The target is FlbD, a flagellar protein from Actinomycetes, and the binder is a nanobody.

Target sequence: MITVTRLDSTRFAVNPDLIERIQESPDTTLHMVDGHVYVVREDMDAVIALVVDYRARVLGAAQALTSHAPAARTEV

Starting nanobody: QVQLQESGGGLVQAGGSLRLSCAASGSSFSKYVMGWYRQAPGKQRELVAVILRASTEYADSVKGRFTISRDNAKNTVYLQMDSLRPEDTAVYYCNANPAHAPDIQYWGQGTQVTVSS

In silico complex, binder last:
Amino acid sequence: MITVTRLDSTRFAVNPDLIERIQESPDTTLHMVDGHVYVVREDMDAVIALVVDYRARVLGAAQALTSHAPAARTEV
Amino acid sequence: QVQLQESGGGLVQAGGSLRLSCAASGSSFSKYVMGWYRQAPGKQRELVAVILRASTEYADSVKGRFTISRDNAKNTVYLQMDSLRPEDTAVYYCNANPAHAPDIQYWGQGTQVTVSS
């Protein structure tokens, strides 16, 4: 899940695996695979960075699960 | 630092129209999310409308009747209020916050709107 901000400053979590496309014309919209559209305050590059960070955290956690020995390699 | 000054409030008959203006002073107006809030006596302040660069959101009670717009060249945001009802009677406040820092909020002094039946 990534957390994004509505126009009214409230926050919500969105599943990044369900984002079909991101548009910036000029405001950022998240077009979901189910047809919902969300307008968010973050610019497109900021949303992309949140998705990259989310996926990096998932990979890091998976690598930590496959480590059998060194505790120093068990990071989030 | 942003200073906001509302104008255009007053007394209007039900079914009438009124246009509020909010002049902003200070730098970087185009980077602010602009909004209109209202507060009736004994009630909490409520969101009426908000505008980012072009995208808008409205309270359900005003959809189809009110229109928010902005003119970045004049550092001004507007609220066109049509088909006014007595329940729209309130003090209307202009609001600005940086899009990237919504915790920082600037408020105008308010303008009274009174809708008579």
């Amino acid at each position: 899940m990534i957390t994004v901000t509505r126009l009214d400053s409230t926050r919500f979590a969105v599943n990044p695996d369900l984002i079909e496309r991101i548009q910036e014309s000029p405001d950022t919209t998240l077009h979901m695979v189910d047809g919902h559209v969300y307008v968010v305050r973050e610019d497109m590059d900021a949303v992309i960075a949140l998705v990259v960070d989310y996926r990096a955290r998932v990979l890091g956690a998976a690598q930590a699960l496959t480590s059998h020995a060194p505790a120093a390699r068990t990071e989030v | 630092q942003v200073q906001l000054q509302e104008s255009g409030g007053g007394l209007v008959q039900a079914g009438g129209s009124l246009r509020l203006s909010c002049a902003a002073s200070g730098s970087s107006f185009s980077k602010y999310v602009m909004g209109w809030y209202r507060q009736a006596p004994g009630k909490q302040r409520e969101l009426v409308a908000v505008i980012l660069r072009a995208s808008t959101e409205y309270a359900d009670s005003v959809k189809g009747r009110f229109t928010i717009s902005r003119d970045n060249a004049k550092n001004t945001v507007y609220l066109q209020m049509d088909s006014l009802r007595p329940e729209d009677t309130a003090v209307y406040y202009c609001n600005a916050n940086p899009a990237h820092a919504p915790d920082i909020q600037y408020w105008g002094q308010g303008t009274q709107v009174t809708v008579s039946s």

The site combines target loop residues Leu7, Asp8, Pro26, Asp27, Arg41 and Asp43 with strand residues Ser9, Val39 and Val40. The nanobody meets it mainly through CDR2, the second of its three binding loops. Numbering is sequential along each chain and follows no antibody scheme. All structures and effects on binding are computed predictions, not measurements. Each variant is made from, and compared with, the incumbent, the best design so far.

## Variant 1: positions 50 and 53

Tyrosine in place of Val50 and tryptophan in place of Arg53, both in CDR2, are disfavored by the calculation. In the starting design, Val50 packs against target Leu7, while Arg53 hydrogen-bonds to the backbone of target Pro26 and forms a salt bridge with target Asp27. The variant has no reliable pose. Added bulk or lost charge could be responsible.

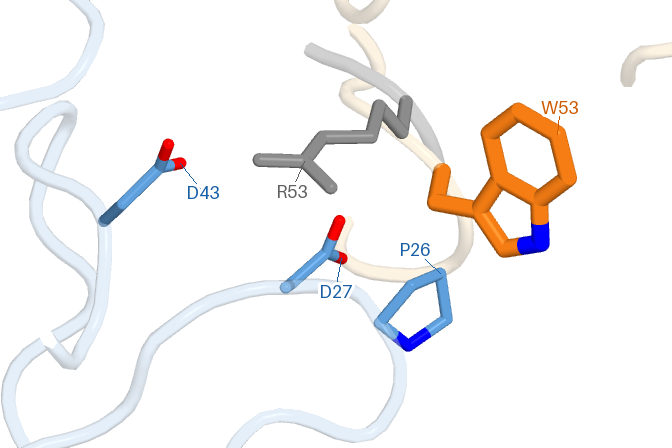
Tryptophan in place of Arg53 near Pro26, Asp27 and Asp43, with the old side chain gray, the new one orange and target residues blue. These views use one predicted model apiece and draw its polar contacts as dashes; a bond that most other predictions lack is treated as absent in the text.

## Variant 2: positions 52 and 98

The calculation strongly favors tryptophan in place of Leu52 in CDR2, together with phenylalanine in place of Pro98 in CDR3. Leucine lies against target Leu7 and Asp27, whereas tryptophan keeps only Leu7. Position 98 just grazes target Arg41, before and after. A broad indole ring may cover the leucine better, but the contacts neither explain so large a gain nor divide the credit. This variant becomes the incumbent.

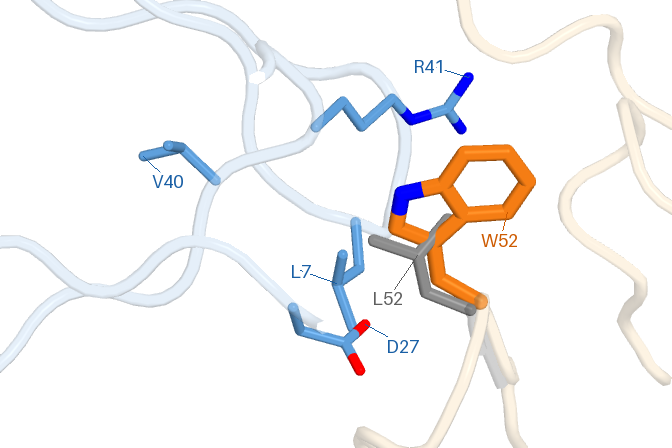
Tryptophan in place of Leu52, with target Leu7, Asp27, Val40 and Arg41.

## Variant 3: positions 54 and 55

Valine in place of Ala54 with glycine in place of Ser55 is strongly disfavored. Both original CDR2 residues hydrogen-bond through their backbones to target Asp27, and Ala54 also rests on target Pro26. No dependable complex emerges. Branched valine may crowd the turn, or flexible glycine may loosen it.

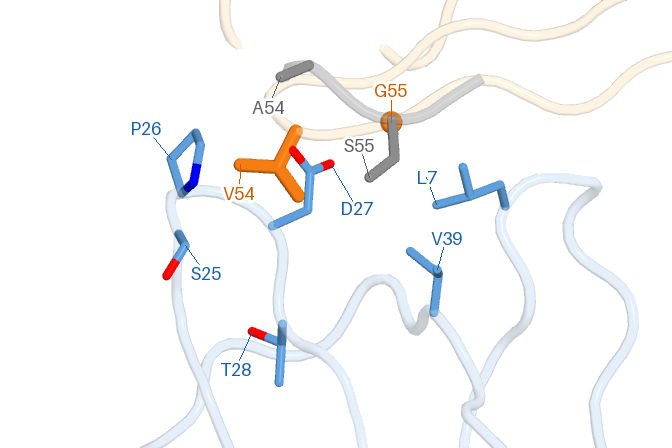
Valine at 54 and glycine at 55, overlaid on the incumbent's pose near target Pro26 and Asp27.

## Variant 4: positions 55 and 102

Tyrosine in place of Ser55, paired with tryptophan in place of Pro102 in CDR3, is also strongly disfavored. Ser55 sits against target Asp27, and Pro102 brushes target Thr5, Ser9 and Arg41. The variant's placement is uncertain, perhaps because one or both rings lack room.

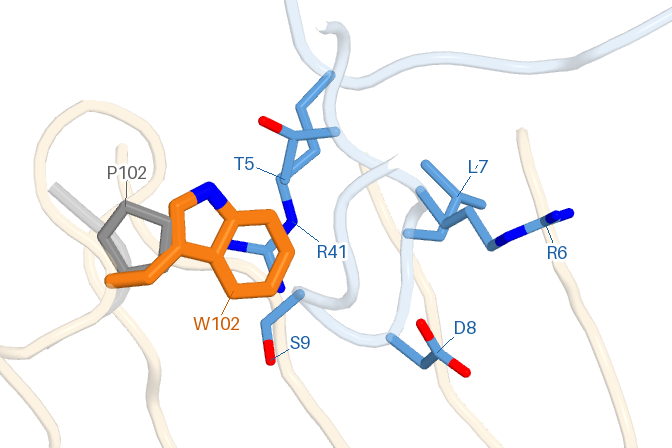
Tryptophan in place of Pro102, overlaid on the incumbent's pose near target Thr5, Ser9 and Arg41.

## Variant 5: position 33

With serine in place of Val33 in CDR1, the calculation turns sharply against the design. Valine packs against target Arg41, and the serine variant finds no convincing pose. Arginine has a hydrocarbon stem beneath its charged tip, which a small polar neighbor probably supports less well.

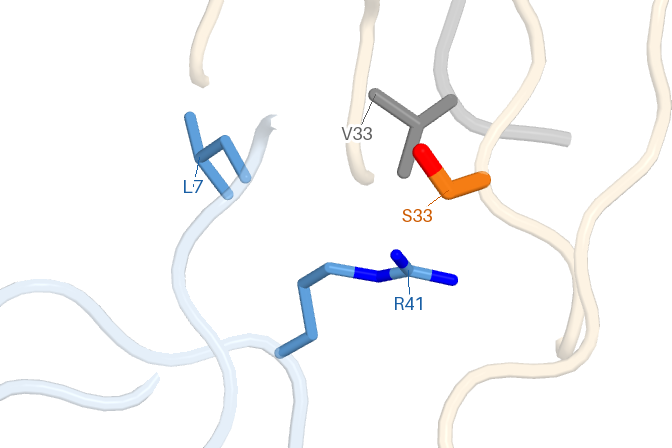
Serine in place of Val33, with target Leu7 and Arg41.

## Variant 6: position 53

Tryptophan in place of Arg53, now alone, is strongly disfavored. In the incumbent, this arginine still hydrogen-bonds to target Pro26 and Asp27, but its salt bridge is with target Asp43. Without it, the pose is unresolved. A long, flexible cation seems to suit this acidic patch better than a rigid, neutral ring.

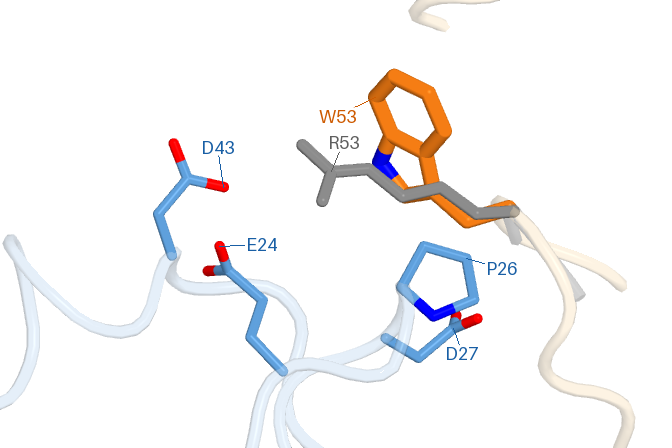
Tryptophan in place of Arg53, overlaid on the incumbent's pose near target Pro26, Asp27 and Asp43.

## Variant 7: position 55

Alanine in place of Ser55 is favored by the calculation. Both residues pack against target Asp27 and hydrogen-bond to it through the backbone, so the contacts do not explain the gain. The serine hydroxyl, which bonded to Asp27 in the starting design, no longer does so in the incumbent and may be cheap to lose. Ala55 is carried forward alongside Trp52 and Phe98.

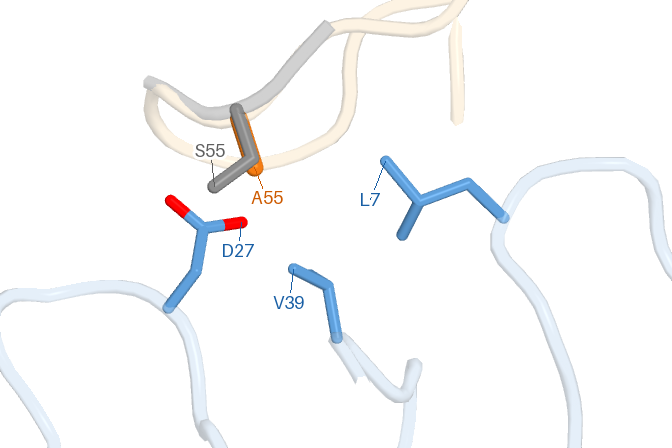
Alanine in place of Ser55, with target Leu7, Asp27 and Val39.

## Variant 8: positions 52 and 97

The calculation strongly disfavors leucine in place of Trp52 combined with serine in place of Asn97 in CDR3. In the current incumbent, Trp52 packs against target Leu7 and Arg41 and hydrogen-bonds to the Arg41 backbone. Leucine keeps the packing and adds target Asp27, but its side chain cannot form that bond. Serine, like asparagine, bonds to Arg41. New contacts from binder Leu47, Ala99 and His100 do not compensate.

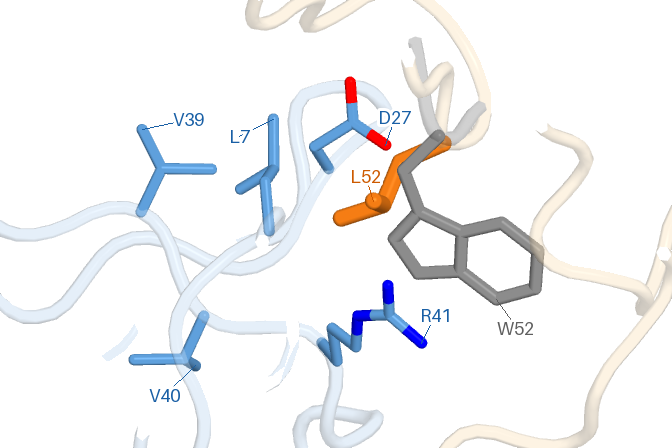
Leucine in place of Trp52, with target Leu7, Asp27 and Arg41.

## Variant 9: positions 52 and 99

Histidine in place of Trp52, with tyrosine in place of Ala99 in CDR3, is heavily disfavored. Histidine retains target Leu7 but loses both the packing and the hydrogen bond with target Arg41. Tyrosine lies against Arg41 and target Glu42, where alanine hardly reached Arg41. The smaller ring at 52 may fail to span the site, though either change could be at fault.

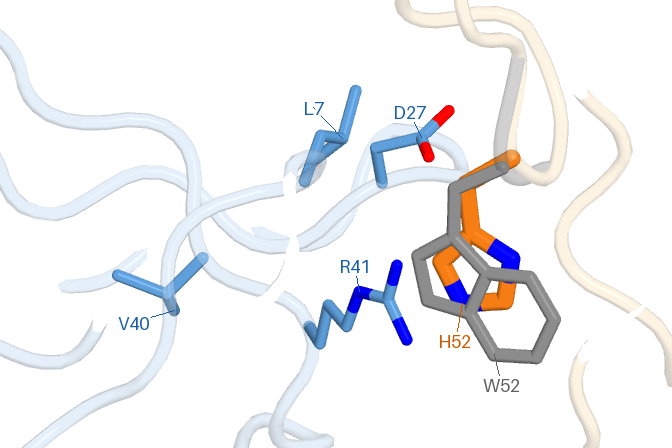
Histidine in place of Trp52, with target Leu7, Asp27 and Arg41.

## Variant 10: positions 33 and 97

Threonine in place of Val33 and tyrosine in place of Asn97 are strongly disfavored as a pair. The original residues both engage target Arg41, valine by packing and asparagine by a hydrogen bond. The variant cannot be placed reliably. Added polarity at 33 or bulk at 97 may upset this arrangement.

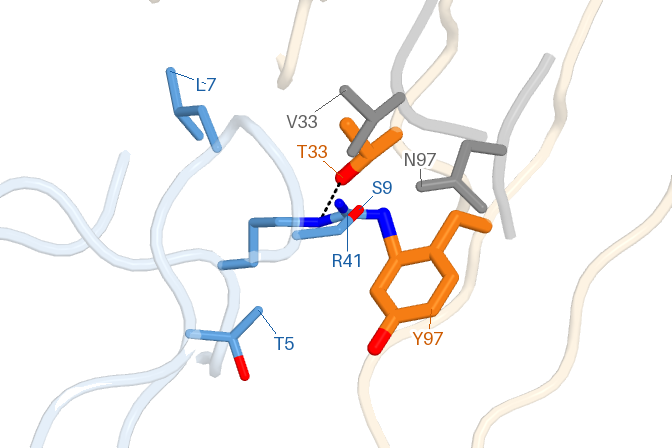
Threonine at 33 and tyrosine at 97, with target Leu7, Ser9 and Arg41.

## Variant 11: position 57

Alanine in place of Glu57 in CDR2 is strongly disfavored. The glutamate lies near target Asp8, so removing its charge might seem helpful. However, it also packs against target Leu7, and the alanine variant has no trustworthy pose. That packing may outweigh any repulsion.

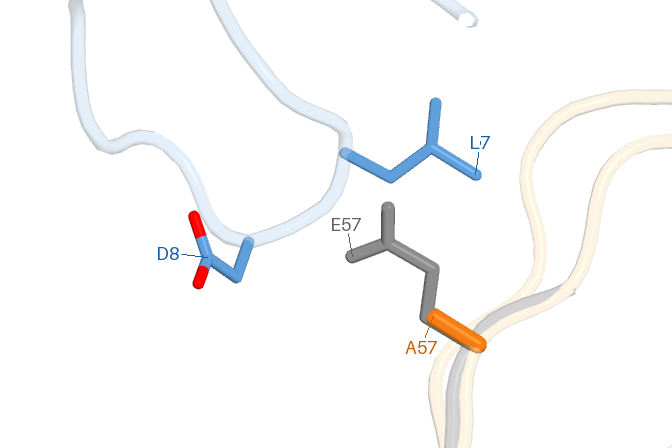
Alanine in place of Glu57, overlaid on the incumbent's pose near target Leu7 and Asp8.

## Variant 12: position 50

The calculation disfavors threonine in place of Val50. Close packing against target Leu7 fades to a slight touch, and binder Arg53 loses its salt bridge to target Asp43. Threonine has nearly valine's shape, with a hydroxyl replacing a methyl, so the result suggests that Leu7 prefers a nonpolar partner.

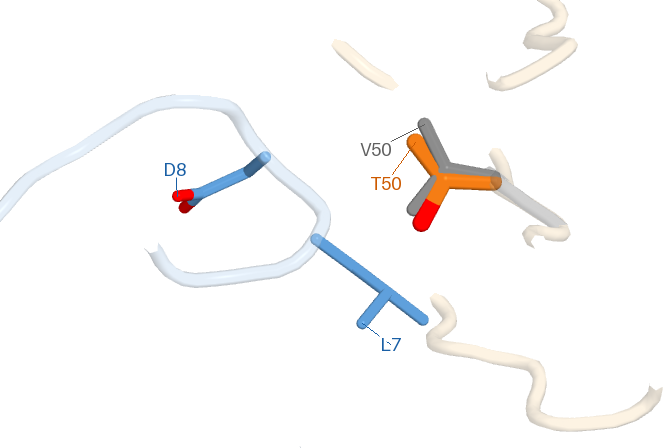
Threonine in place of Val50, with target Leu7 and Asp8.

## Variant 13: positions 33 and 50

Phenylalanine in place of Val33 plus aspartate in place of Val50 is strongly disfavored. The valines pack against target Arg41 and Leu7, respectively, and no credible pose survives their replacement. The ring may be too large, while aspartate would bring negative charge beside Leu7 and near target Asp8.

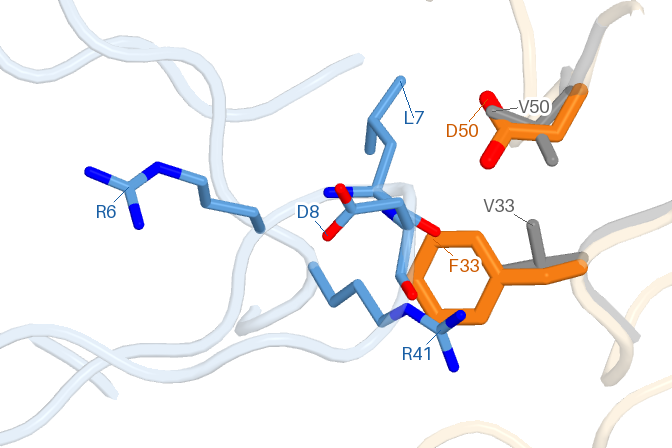
Phenylalanine at 33 and aspartate at 50, overlaid on the incumbent's pose near target Leu7, Asp8 and Arg41.

## Variant 14: position 98

Tyrosine in place of Phe98 leaves the calculation essentially indifferent, and phenylalanine stays. Either ring makes only glancing contact with target Arg41, consistent with a peripheral position. The salt bridge from binder Arg53 to target Asp43 disappears without evident cost, which suggests that this particular pairing is not essential.

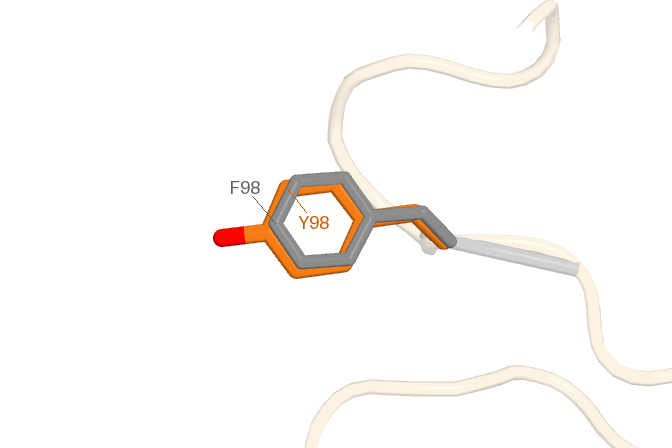
Tyrosine in place of Phe98, with no target residue close enough to be drawn.

## Variant 15: positions 50 and 99

Glutamine in place of Val50 with glutamate in place of Ala99 is strongly disfavored. Glutamine trades packing on target Leu7 for a hydrogen bond to the backbone of target Asp8. Glu99 gains a backbone hydrogen bond with target Arg41, and binder His100 settles against Arg41 and Glu42. Binder Arg53 loses its salt bridge, and Glu57 is no longer near Asp8. The new polar contacts seem a poor exchange for covering Leu7, although neither change is isolated.

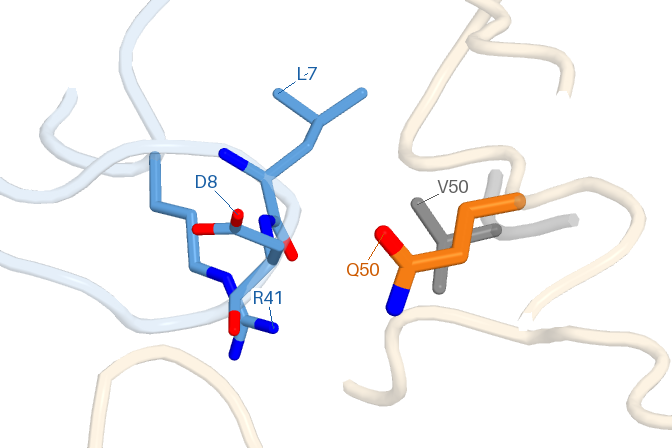
Glutamine in place of Val50, with target Leu7, Asp8 and Arg41.

## Variant 16: position 97

On its own, serine in place of Asn97 is disfavored. The hydrogen bond to target Arg41 persists, and binder Pro102 now packs there too, so the contacts offer no clear reason. The penalty is smaller than in variant 8, implying that losing Trp52 added to that setback.

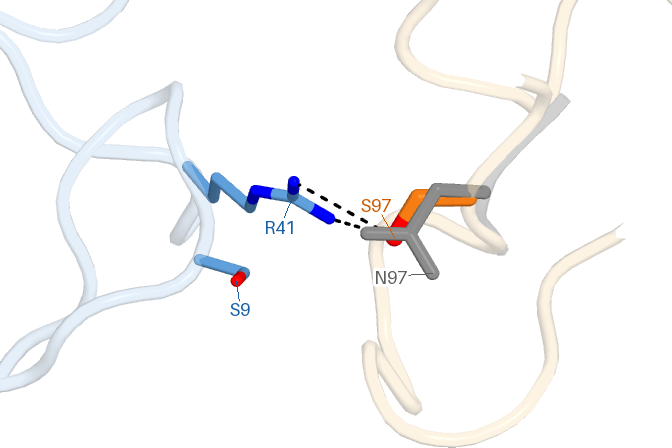
Serine in place of Asn97, with target Ser9 and Arg41.

## Variant 17: position 50

The calculation weighs heavily against phenylalanine in place of Val50. Valine's packing on target Leu7 gives way to an undefined pose. Because both side chains are hydrophobic, size is the likely problem: this position seems to need a partner that is compact as well as nonpolar.

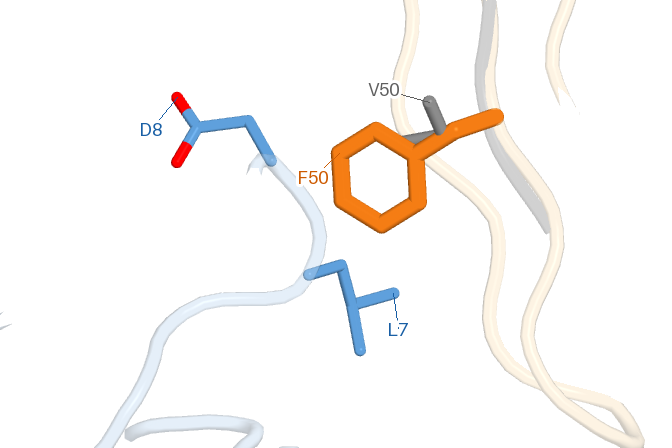
Phenylalanine in place of Val50, overlaid on the incumbent's pose near target Leu7 and Asp8.

## Variant 18: positions 53 and 57

Glutamate in place of Arg53, combined with alanine in place of Glu57, is strongly disfavored. The incumbent's residues contact target Pro26, Asp27, Asp43 and Leu7, but the variant has no settled pose. Glutamate would probably be repelled by the aspartates. Since alanine at 57 is already very costly alone, the effect of reversing the charge cannot be separated.

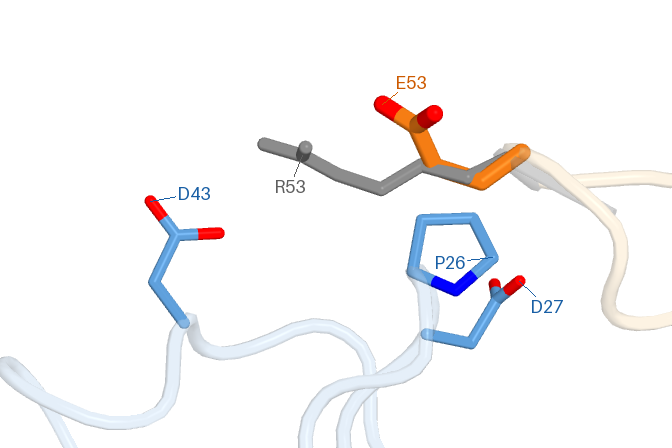
Glutamate in place of Arg53, overlaid on the incumbent's pose near target Pro26, Asp27 and Asp43.

## Variant 19: position 57

Histidine in place of Glu57 is strongly disfavored by the calculation. Like alanine, it removes the negative charge near target Asp8 and yields no reliable complex. Mere bulk does not substitute for glutamate, whose flexible stem may fit target Leu7 particularly well.

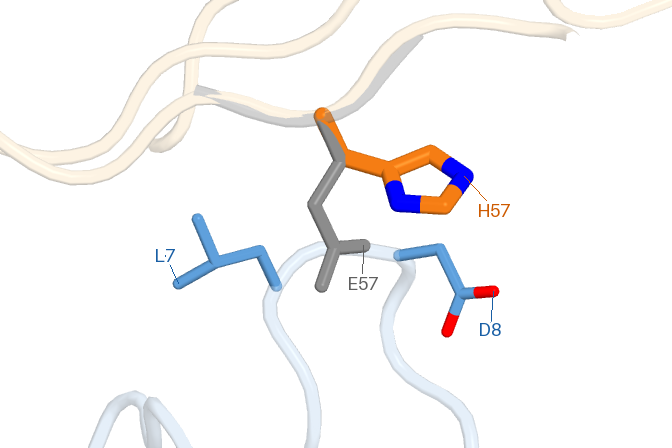
Histidine in place of Glu57, overlaid on the incumbent's pose near target Leu7 and Asp8.

## The resulting design

Variant 7 is the best overall, with tryptophan in place of Leu52, alanine in place of Ser55 and phenylalanine in place of Pro98. The calculation strongly favors it over the start, although its predicted interface is only moderately confident.

Final nanobody: QVQLQESGGGLVQAGGSLRLSCAASGSSFSKYVMGWYRQAPGKQRELVAVIWRAATEYADSVKGRFTISRDNAKNTVYLQMDSLRPEDTAVYYCNANFAHAPDIQYWGQGTQVTVSS

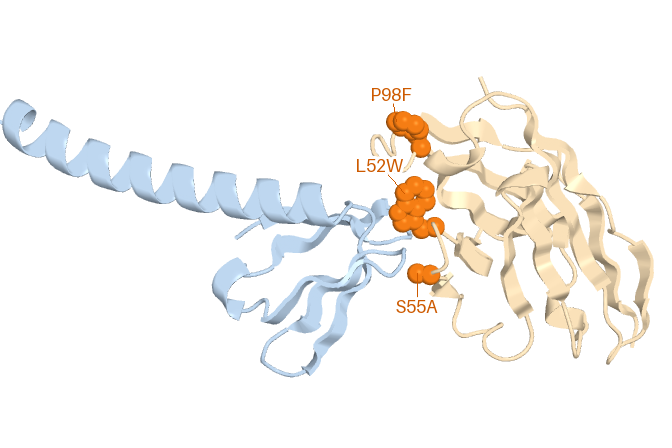
The whole final complex, with the target pale blue, the binder pale orange and side chains that differ from the start as orange spheres.

The predictions favor a binder that covers three features. Target Leu7 is best met by compact, nonpolar Val50, broad Trp52 and Glu57, despite the like charge nearby. Target Arg41 is held by packing from Val33 and hydrogen bonds from Asn97 and Trp52, the tryptophan thus linking both features. The target's Pro26–Asp27 loop suits positively charged Arg53 followed by small alanines at 54 and 55, all three bonding to Asp27 through their backbones. Peripheral position 98 accepts phenylalanine or tyrosine.

The predictions argue against polar or bulky residues at 50, serine at 33 or 97, smaller residues at 52, and replacing Arg53 or Glu57. Extra CDR3 contacts do not rescue any variant that gives up these core residues.